# Fitting a helical minibinder to a helix-and-loop surface

How does a small protein hold on to a surface where greasy side chains lie among charged and polar groups? Covering nonpolar atoms is generally rewarded, but polar atoms stripped of water need new partners. That is the problem posed by this site on a probable molybdenum cofactor guanylyltransferase from Prolixibacteraceae. All structures and outcomes here are computed from a structural model, so they are plausible predictions that no measurement has checked.

Target sequence: MQLTGIILAGGKSSRMGKDKALLELKEQTLLQRAIHFCQSFCDEILISSNSLEHEVEGIQIVSDEISDCGPIGGIYSCLKKSKNDWNFVISVDAPFVEMDFVSFLVAQKDSFDAVVPVHKNGREPLIALYHKKLLPVIETRLITGDYKMQFLLQKVHTNYIDAKGWIKKYPRLFFNINYPEDLKTEKEN

Starting binder, 65 residues: MSAREFKEAFARDALDLLPEMQKNPKVSPKEIKAFRSFVKAFLDFLEELVEREERRDGDRDRDRR

Two binder helices meet the target. On the first, Glu8 rests against target Pro136, Ala11 against Thr140 and Pro19 against Ile66, while Arg12 forms a salt bridge with Glu139. Binder Ala14 and Leu18 touch target Ile143, and Leu15 lies among Ile66, Tyr76, Glu139, Leu142 and Ile143. On the second helix, Val39 meets target Ile143, Lys40 meets Thr144, and Arg36 hydrogen-bonds to Tyr147 and the backbone of Leu142 and Ile143.

Each variant is made from, and compared with, the best design so far, called the baseline.

## The first helix and the binder's periphery

Is the p.Ala11Met+p.Leu18Phe variant affinity-enhancing, affinity-reducing or neutral? It is predicted to be affinity-reducing, and the baseline stays. Binder Ala11 and Leu18 originally touch target Thr140 and Ile143, but the variant cannot be placed reliably, so its contacts are unknown. Methionine may be too long for the space alanine occupies, although the pair of mutations does not isolate that effect.

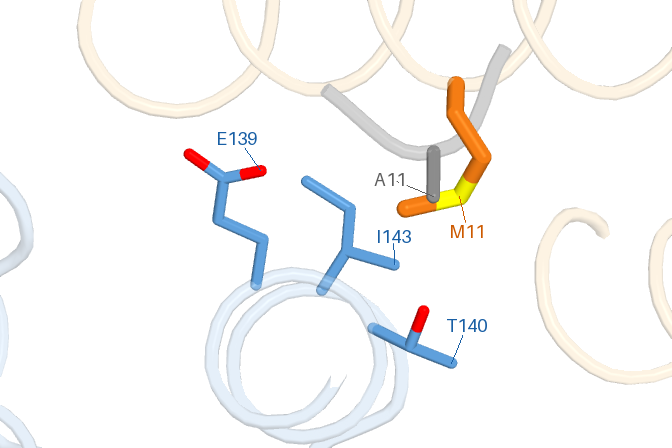
The p.Ala11Met mutation near target Glu139, Thr140 and Ile143, with the old side chain in gray, the new one in orange and target residues in blue. Here and below, any dashes link polar atoms that lie close in one sampled model; a bond that most other predictions lack is treated as absent in the text.

Does the p.Arg52Ala variant gain or lose affinity? Neither; predicted affinity is about the same, and Arg52 stays. This second-helix position makes no lasting contact with the target as arginine or alanine, which probably explains why its charge is dispensable.

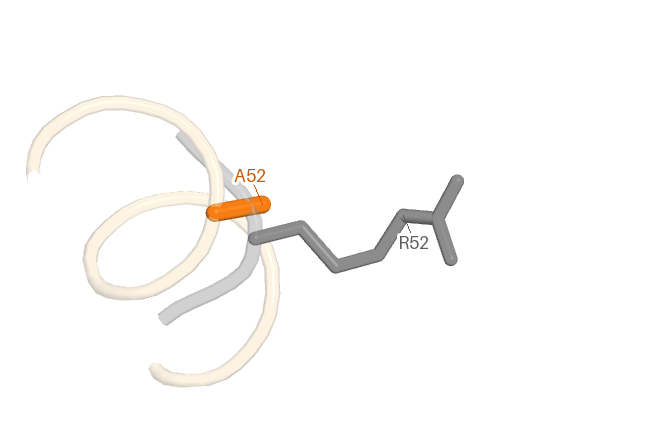
The p.Arg52Ala mutation, with no target residue near enough to draw.

## The target's loops and the end of its helix

What is the verdict on p.Pro19Ile? Favourable: modelled binding improves, and Ile19 enters the baseline. The side chain's contact shifts from target Ile66 to Glu65, while binder Arg36 loses its hydrogen bond to the Ile143 backbone. Proline lacks the amide hydrogen that helices use for internal bonding, so the gain may owe more to a better-formed first helix than to the new contact.

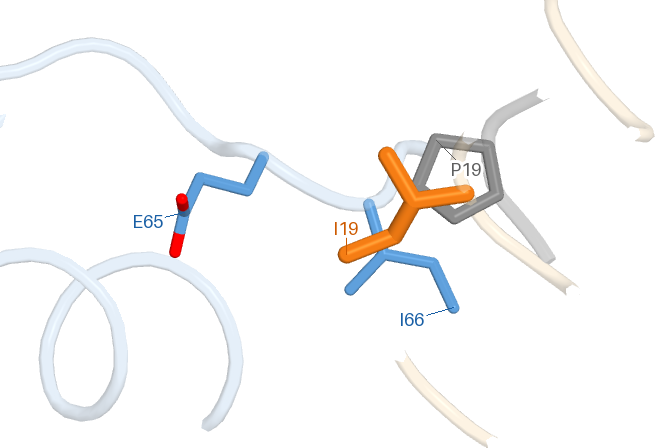
The p.Pro19Ile mutation beside target Glu65 and Ile66.

Does p.Arg36Gln hurt binding? Yes, it is predicted to, so Arg36 is retained. Arginine reaches from the second helix to hydrogen-bond with target Tyr147 and the Leu142 backbone, whereas glutamine bonds to the Ile143 backbone. In this setting, the shorter, uncharged side chain seems an incomplete substitute, even though binder Gln22 gains a bond to the backbone of target Ser67.

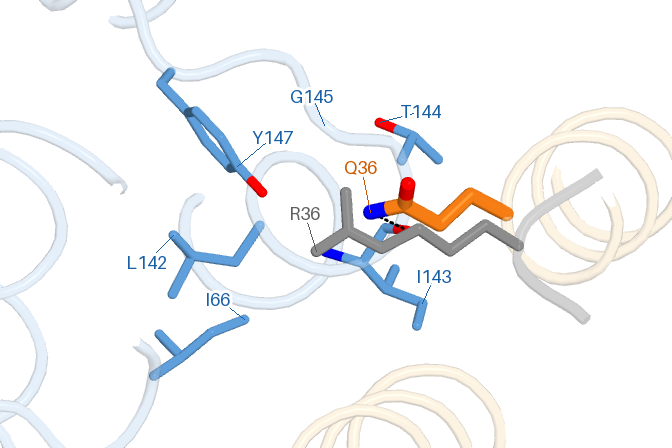
The p.Arg36Gln mutation with target residues including Leu142, Ile143 and Tyr147.

If p.Arg12Gln+p.Leu15Tyr+p.Ile19Trp were made, would binding suffer? Yes, predicted binding would suffer badly, and the variant is dropped. In the baseline, binder Arg12 pairs with target Glu139, Leu15 nestles among Tyr76, Glu139, Leu142 and Ile143, and Ile19 touches Glu65. No trustworthy arrangement emerges for the variant. Losing the salt bridge or crowding the first helix with large rings could each be responsible.

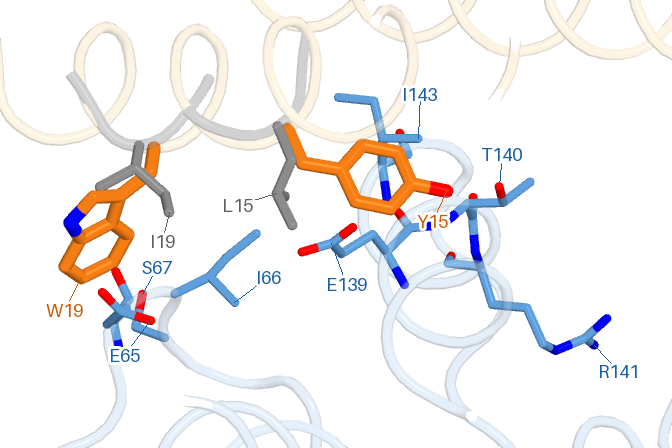
The p.Leu15Tyr and p.Ile19Trp mutations laid onto the earlier design's pose, near target residues including Glu65, Ile66, Glu139 and Ile143.

How would you classify p.Arg12Met+p.Ile19Thr+p.Gln22Asn: enhancing, reducing or neutral? It is computed to be strongly affinity-reducing, and is set aside. The model finds no dependable placement to compare with the old contacts, in which binder Arg12 meets target Glu139, Ile19 meets Glu65, and Gln22 grazes Ile66 and Ser67. Methionine cannot form a salt bridge, and threonine and asparagine are relatively poor helix formers, so several causes are plausible.

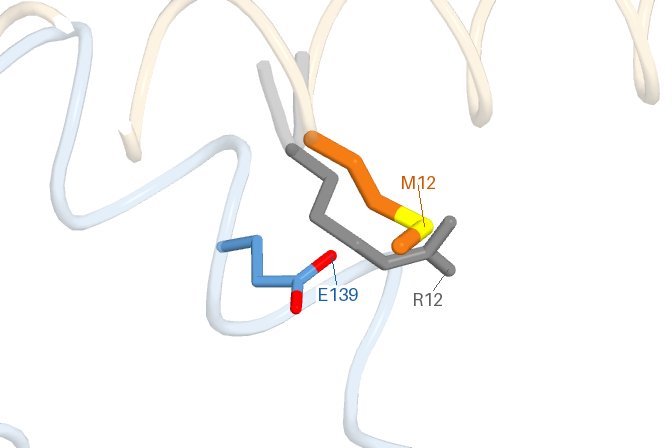
The p.Arg12Met mutation opposite target Glu139.

Does p.Ser37Ala gain or lose affinity for the target? Neither; computed affinity holds roughly level, and the baseline keeps serine. Neither side chain engages the target steadily from this second-helix position. Neighbouring Arg36 regains its bond to the backbone of target Ile143, without evident benefit.

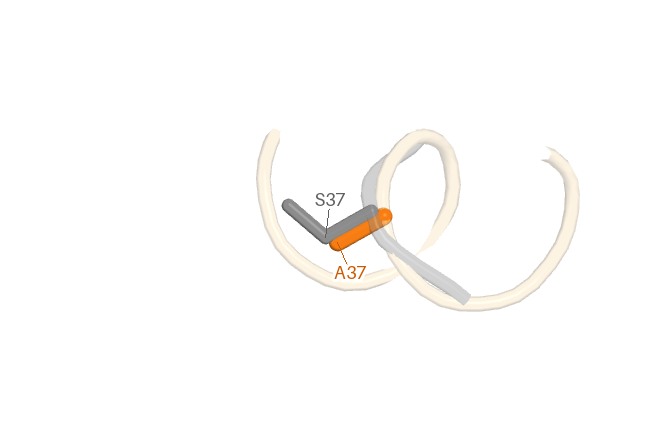
The p.Ser37Ala mutation, with no target residue close enough to show.

What is the verdict on p.Ile19Ala? Neutral, with predicted binding essentially unchanged, so Ile19 remains. Isoleucine leans on target Glu65, whereas alanine only brushes Glu65 and Ile66. Binder Gln22 and Arg36 gain bonds to the backbone of target Ser67 and Ile143, respectively, while binder Asp16 comes near the like-charged Glu65. These shifts may cancel, but the result also suggests that removing proline matters more than adding isoleucine's bulk.

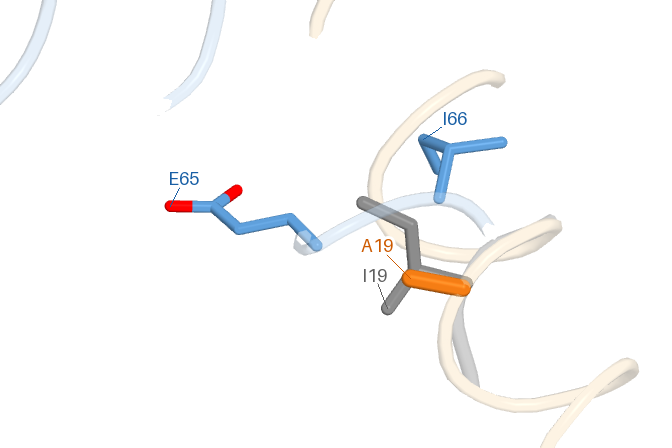
The p.Ile19Ala mutation beside target Glu65 and Ile66.

## Along the target helix and beyond it

Does p.Ala11Leu+p.Ala14Leu hurt binding? Yes, severely in the model, and both alanines stay. Binder Leu11 keeps alanine's contact with target Thr140 and adds Glu139, while Leu14 still meets Ile143. Binder Gln22 and Phe35 also settle against target Ile66 and Ile143, respectively. The added contacts do not explain the loss. Perhaps the larger side chains keep the helices from sitting comfortably together.

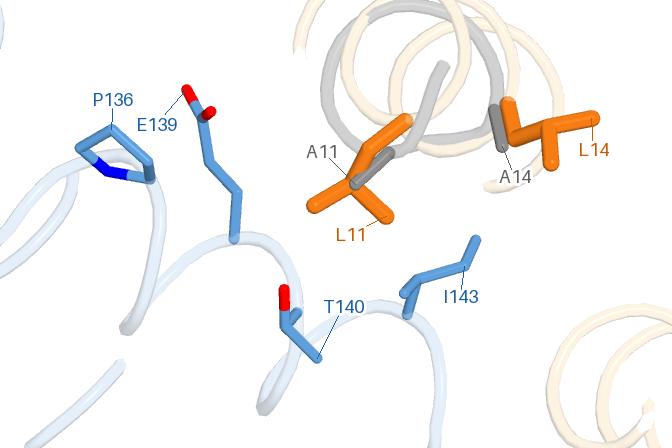
The p.Ala11Leu and p.Ala14Leu mutations facing target Pro136, Glu139, Thr140 and Ile143.

If p.Lys40Val were made, would binding suffer? Yes, it is expected to weaken, so Lys40 is kept. Both residues lie against target Thr144, and binder Arg36 even regains its bond to the Ile143 backbone, so the contacts offer no clear cause. One possibility is that valine, which branches close to the backbone, suits the second helix less well than flexible lysine.

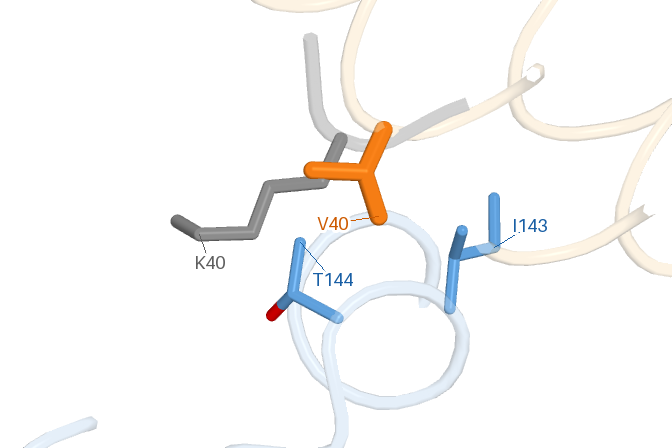
The p.Lys40Val mutation near target Ile143 and Thr144.

With Ile19 now in place, is p.Arg52Ala enhancing, reducing or neutral? It is again predicted to be neutral, and the baseline is unchanged. As before, neither arginine nor alanine at this binder position has a steady partner on the target.

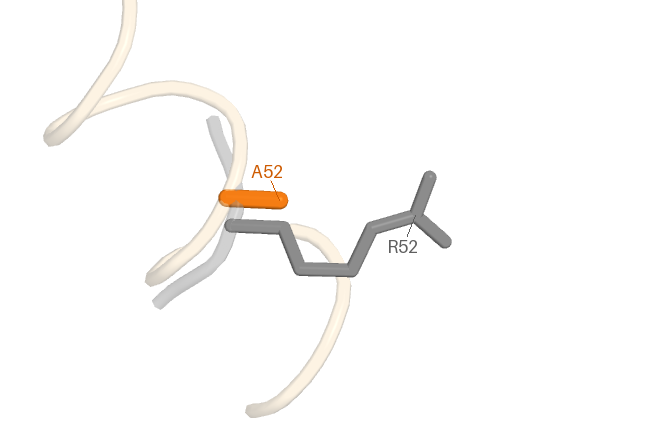
The p.Arg52Ala mutation, with no target residue within drawing range.

Does the p.Lys7Phe+p.Leu18Phe variant gain or lose affinity? It gains predicted affinity and becomes the baseline. Binder Lys7 has no persistent contact, but Phe7 lies against target Thr140, plausibly covering its methyl group. Phe18 rests on target Ile143, where Leu18 touches both Ile66 and Ile143, and binder Arg36 recovers its bond to the Ile143 backbone.

Either ring could supply the gain. Since Phe18 is acceptable here, Met11 becomes the likelier cause of the earlier loss with p.Ala11Met+p.Leu18Phe, although the surrounding sequence differs.

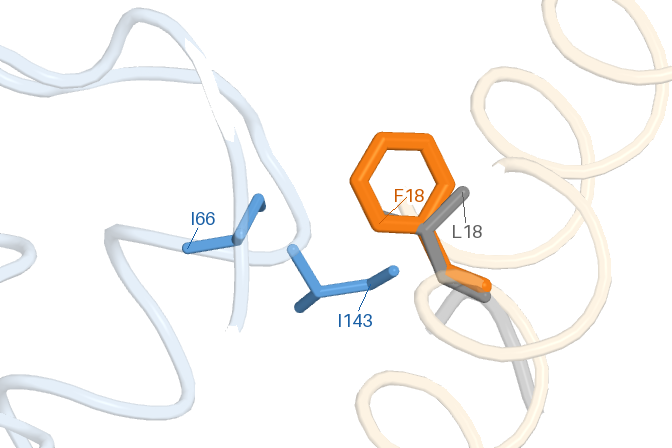
The p.Leu18Phe mutation near target Ile66 and Ile143.

## Around the rim of the interface

What is the verdict on p.Ile19Tyr+p.Phe35Met+p.Arg36Ile? Very unfavourable, with far weaker predicted binding, and nothing is carried forward. In the baseline, binder Ile19 touches target Ile66, Phe35 skims Ile143, and Arg36 lies against Ile143 while bonding to Tyr147 and the backbone of Leu142 and Ile143. The variant's position on the target is uncertain. An isoleucine side chain cannot make those hydrogen bonds, which offers one explanation, but the other mutations may contribute.

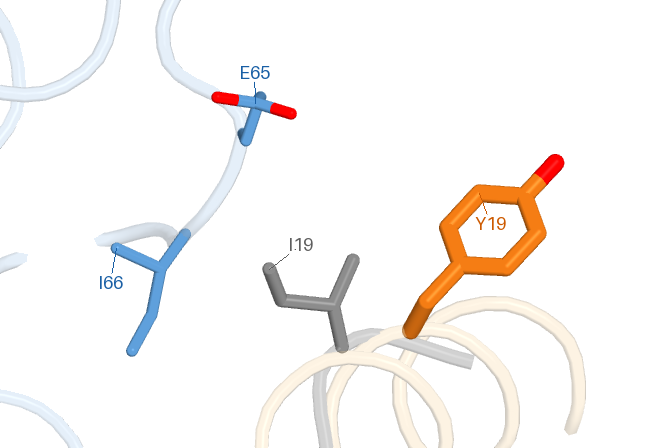
The p.Ile19Tyr mutation laid onto the earlier design's pose, beside target Glu65 and Ile66.

Does p.Ala14Ser+p.Gln22Arg+p.Asp44Val hurt binding? No, it is predicted to help, and all three mutations join the baseline. Binder Gln22 only grazes target Ile66 and Ser67, whereas the longer Arg22 hydrogen-bonds to both the backbone and the side chain of Ser67. Binder position 14 stays in faint contact with Ile143, and position 44 has no regular partner before or after. The new bonds to the loop are the most visible explanation, though no variant tests Arg22 alone.

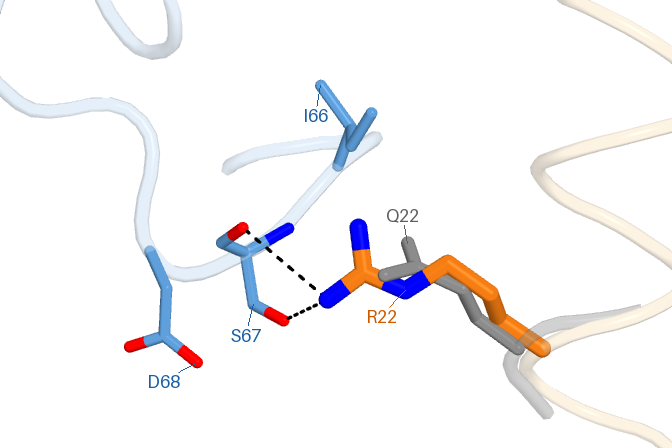
The p.Gln22Arg mutation beside target Ile66, Ser67 and Asp68.

If p.Glu8Asp+p.Arg36Gln+p.Phe38Gly were made, would binding suffer? No, modelled binding would hold about steady, and the baseline stays. Binder Asp8 preserves glutamate's contact with target Pro136, and position 38 makes no stable contact either way. Gln36 again trades bonds to target Tyr147 and the Leu142 backbone for bonding to the Ile143 backbone. The contacts do not reveal why that exchange is tolerated now; the accompanying mutations or the updated baseline may compensate.

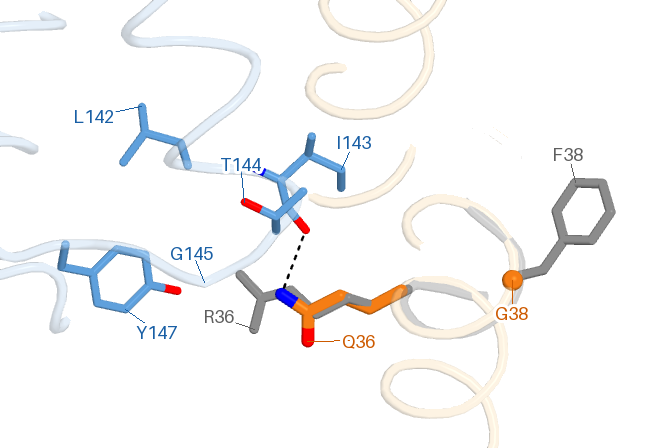
The p.Arg36Gln and p.Phe38Gly mutations with target residues including Leu142, Ile143 and Tyr147.

Would you class p.Phe7Asn+p.Ala11His+p.Lys40Gln as enhancing, reducing or neutral? It sharply reduces predicted affinity and is discarded. Binder Phe7 and Ala11 cover target Thr140 in the baseline, and Lys40 meets Thr144, but the variant settles into no convincing arrangement. Histidine fits the pattern of losses whenever position 11 grows, although removing the ring or the lysine could also matter.

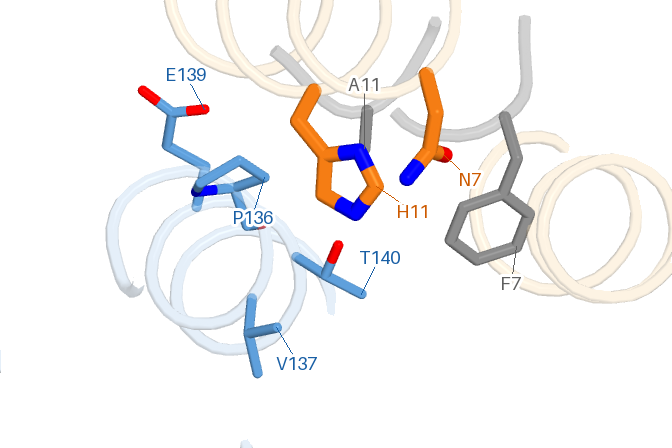
The p.Ala11His and p.Phe7Asn mutations near target Pro136, Val137, Glu139 and Thr140.

## The interface as a whole

The best design carries p.Lys7Phe+p.Ala14Ser+p.Leu18Phe+p.Pro19Ile+p.Gln22Arg+p.Asp44Val. It is predicted to bind far better than the starting binder, and its interface is modelled with confidence.

Final sequence: MSAREFFEAFARDSLDLFIEMRKNPKVSPKEIKAFRSFVKAFLVFLEELVEREERRDGDRDRDRR

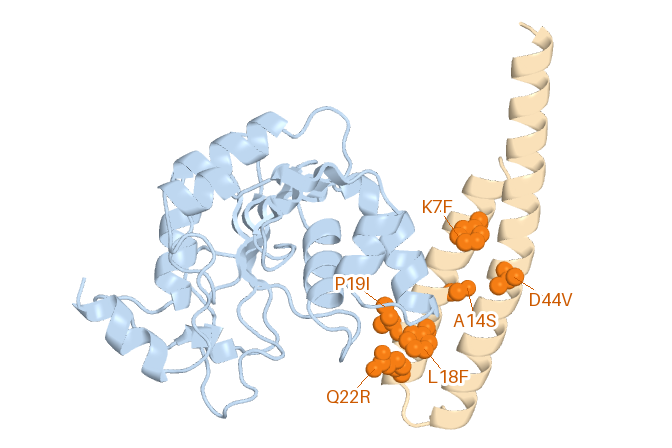
The whole final complex, with the target in pale blue, the binder in pale orange and side chains that differ from the start as orange spheres.

What does this target want from a binder? The predictions favor a nonpolar centre around target Ile143, supplied by binder Leu15, Phe18 and Val39, with Phe7 extending the cover to Thr140. Leu15 also reaches target Tyr76, Glu139 and Leu142, and Phe18 reaches Ile66. Small residues appear preferable at binder positions 11 and 14, though that evidence comes from combined mutations. At position 19, isoleucine improves on proline, and alanine does about as well.

Around this centre, the predictions favor long, polar side chains on the binder: Arg22 for target Ser67, Arg36 for Tyr147 and the backbone at the helix end, Arg12 beside Glu139, and Lys40 against Thr144. Glutamine at position 36 is tolerated in one setting and costly in another.

The predictions argue against proline at 19 and valine at 40 and, less directly, against bulk at 11, 14 and 15, large rings at 19, removing Arg12, or a nonpolar residue at 36. They favor side chains that fit the available space, since extra contacts alone do not ensure a better design.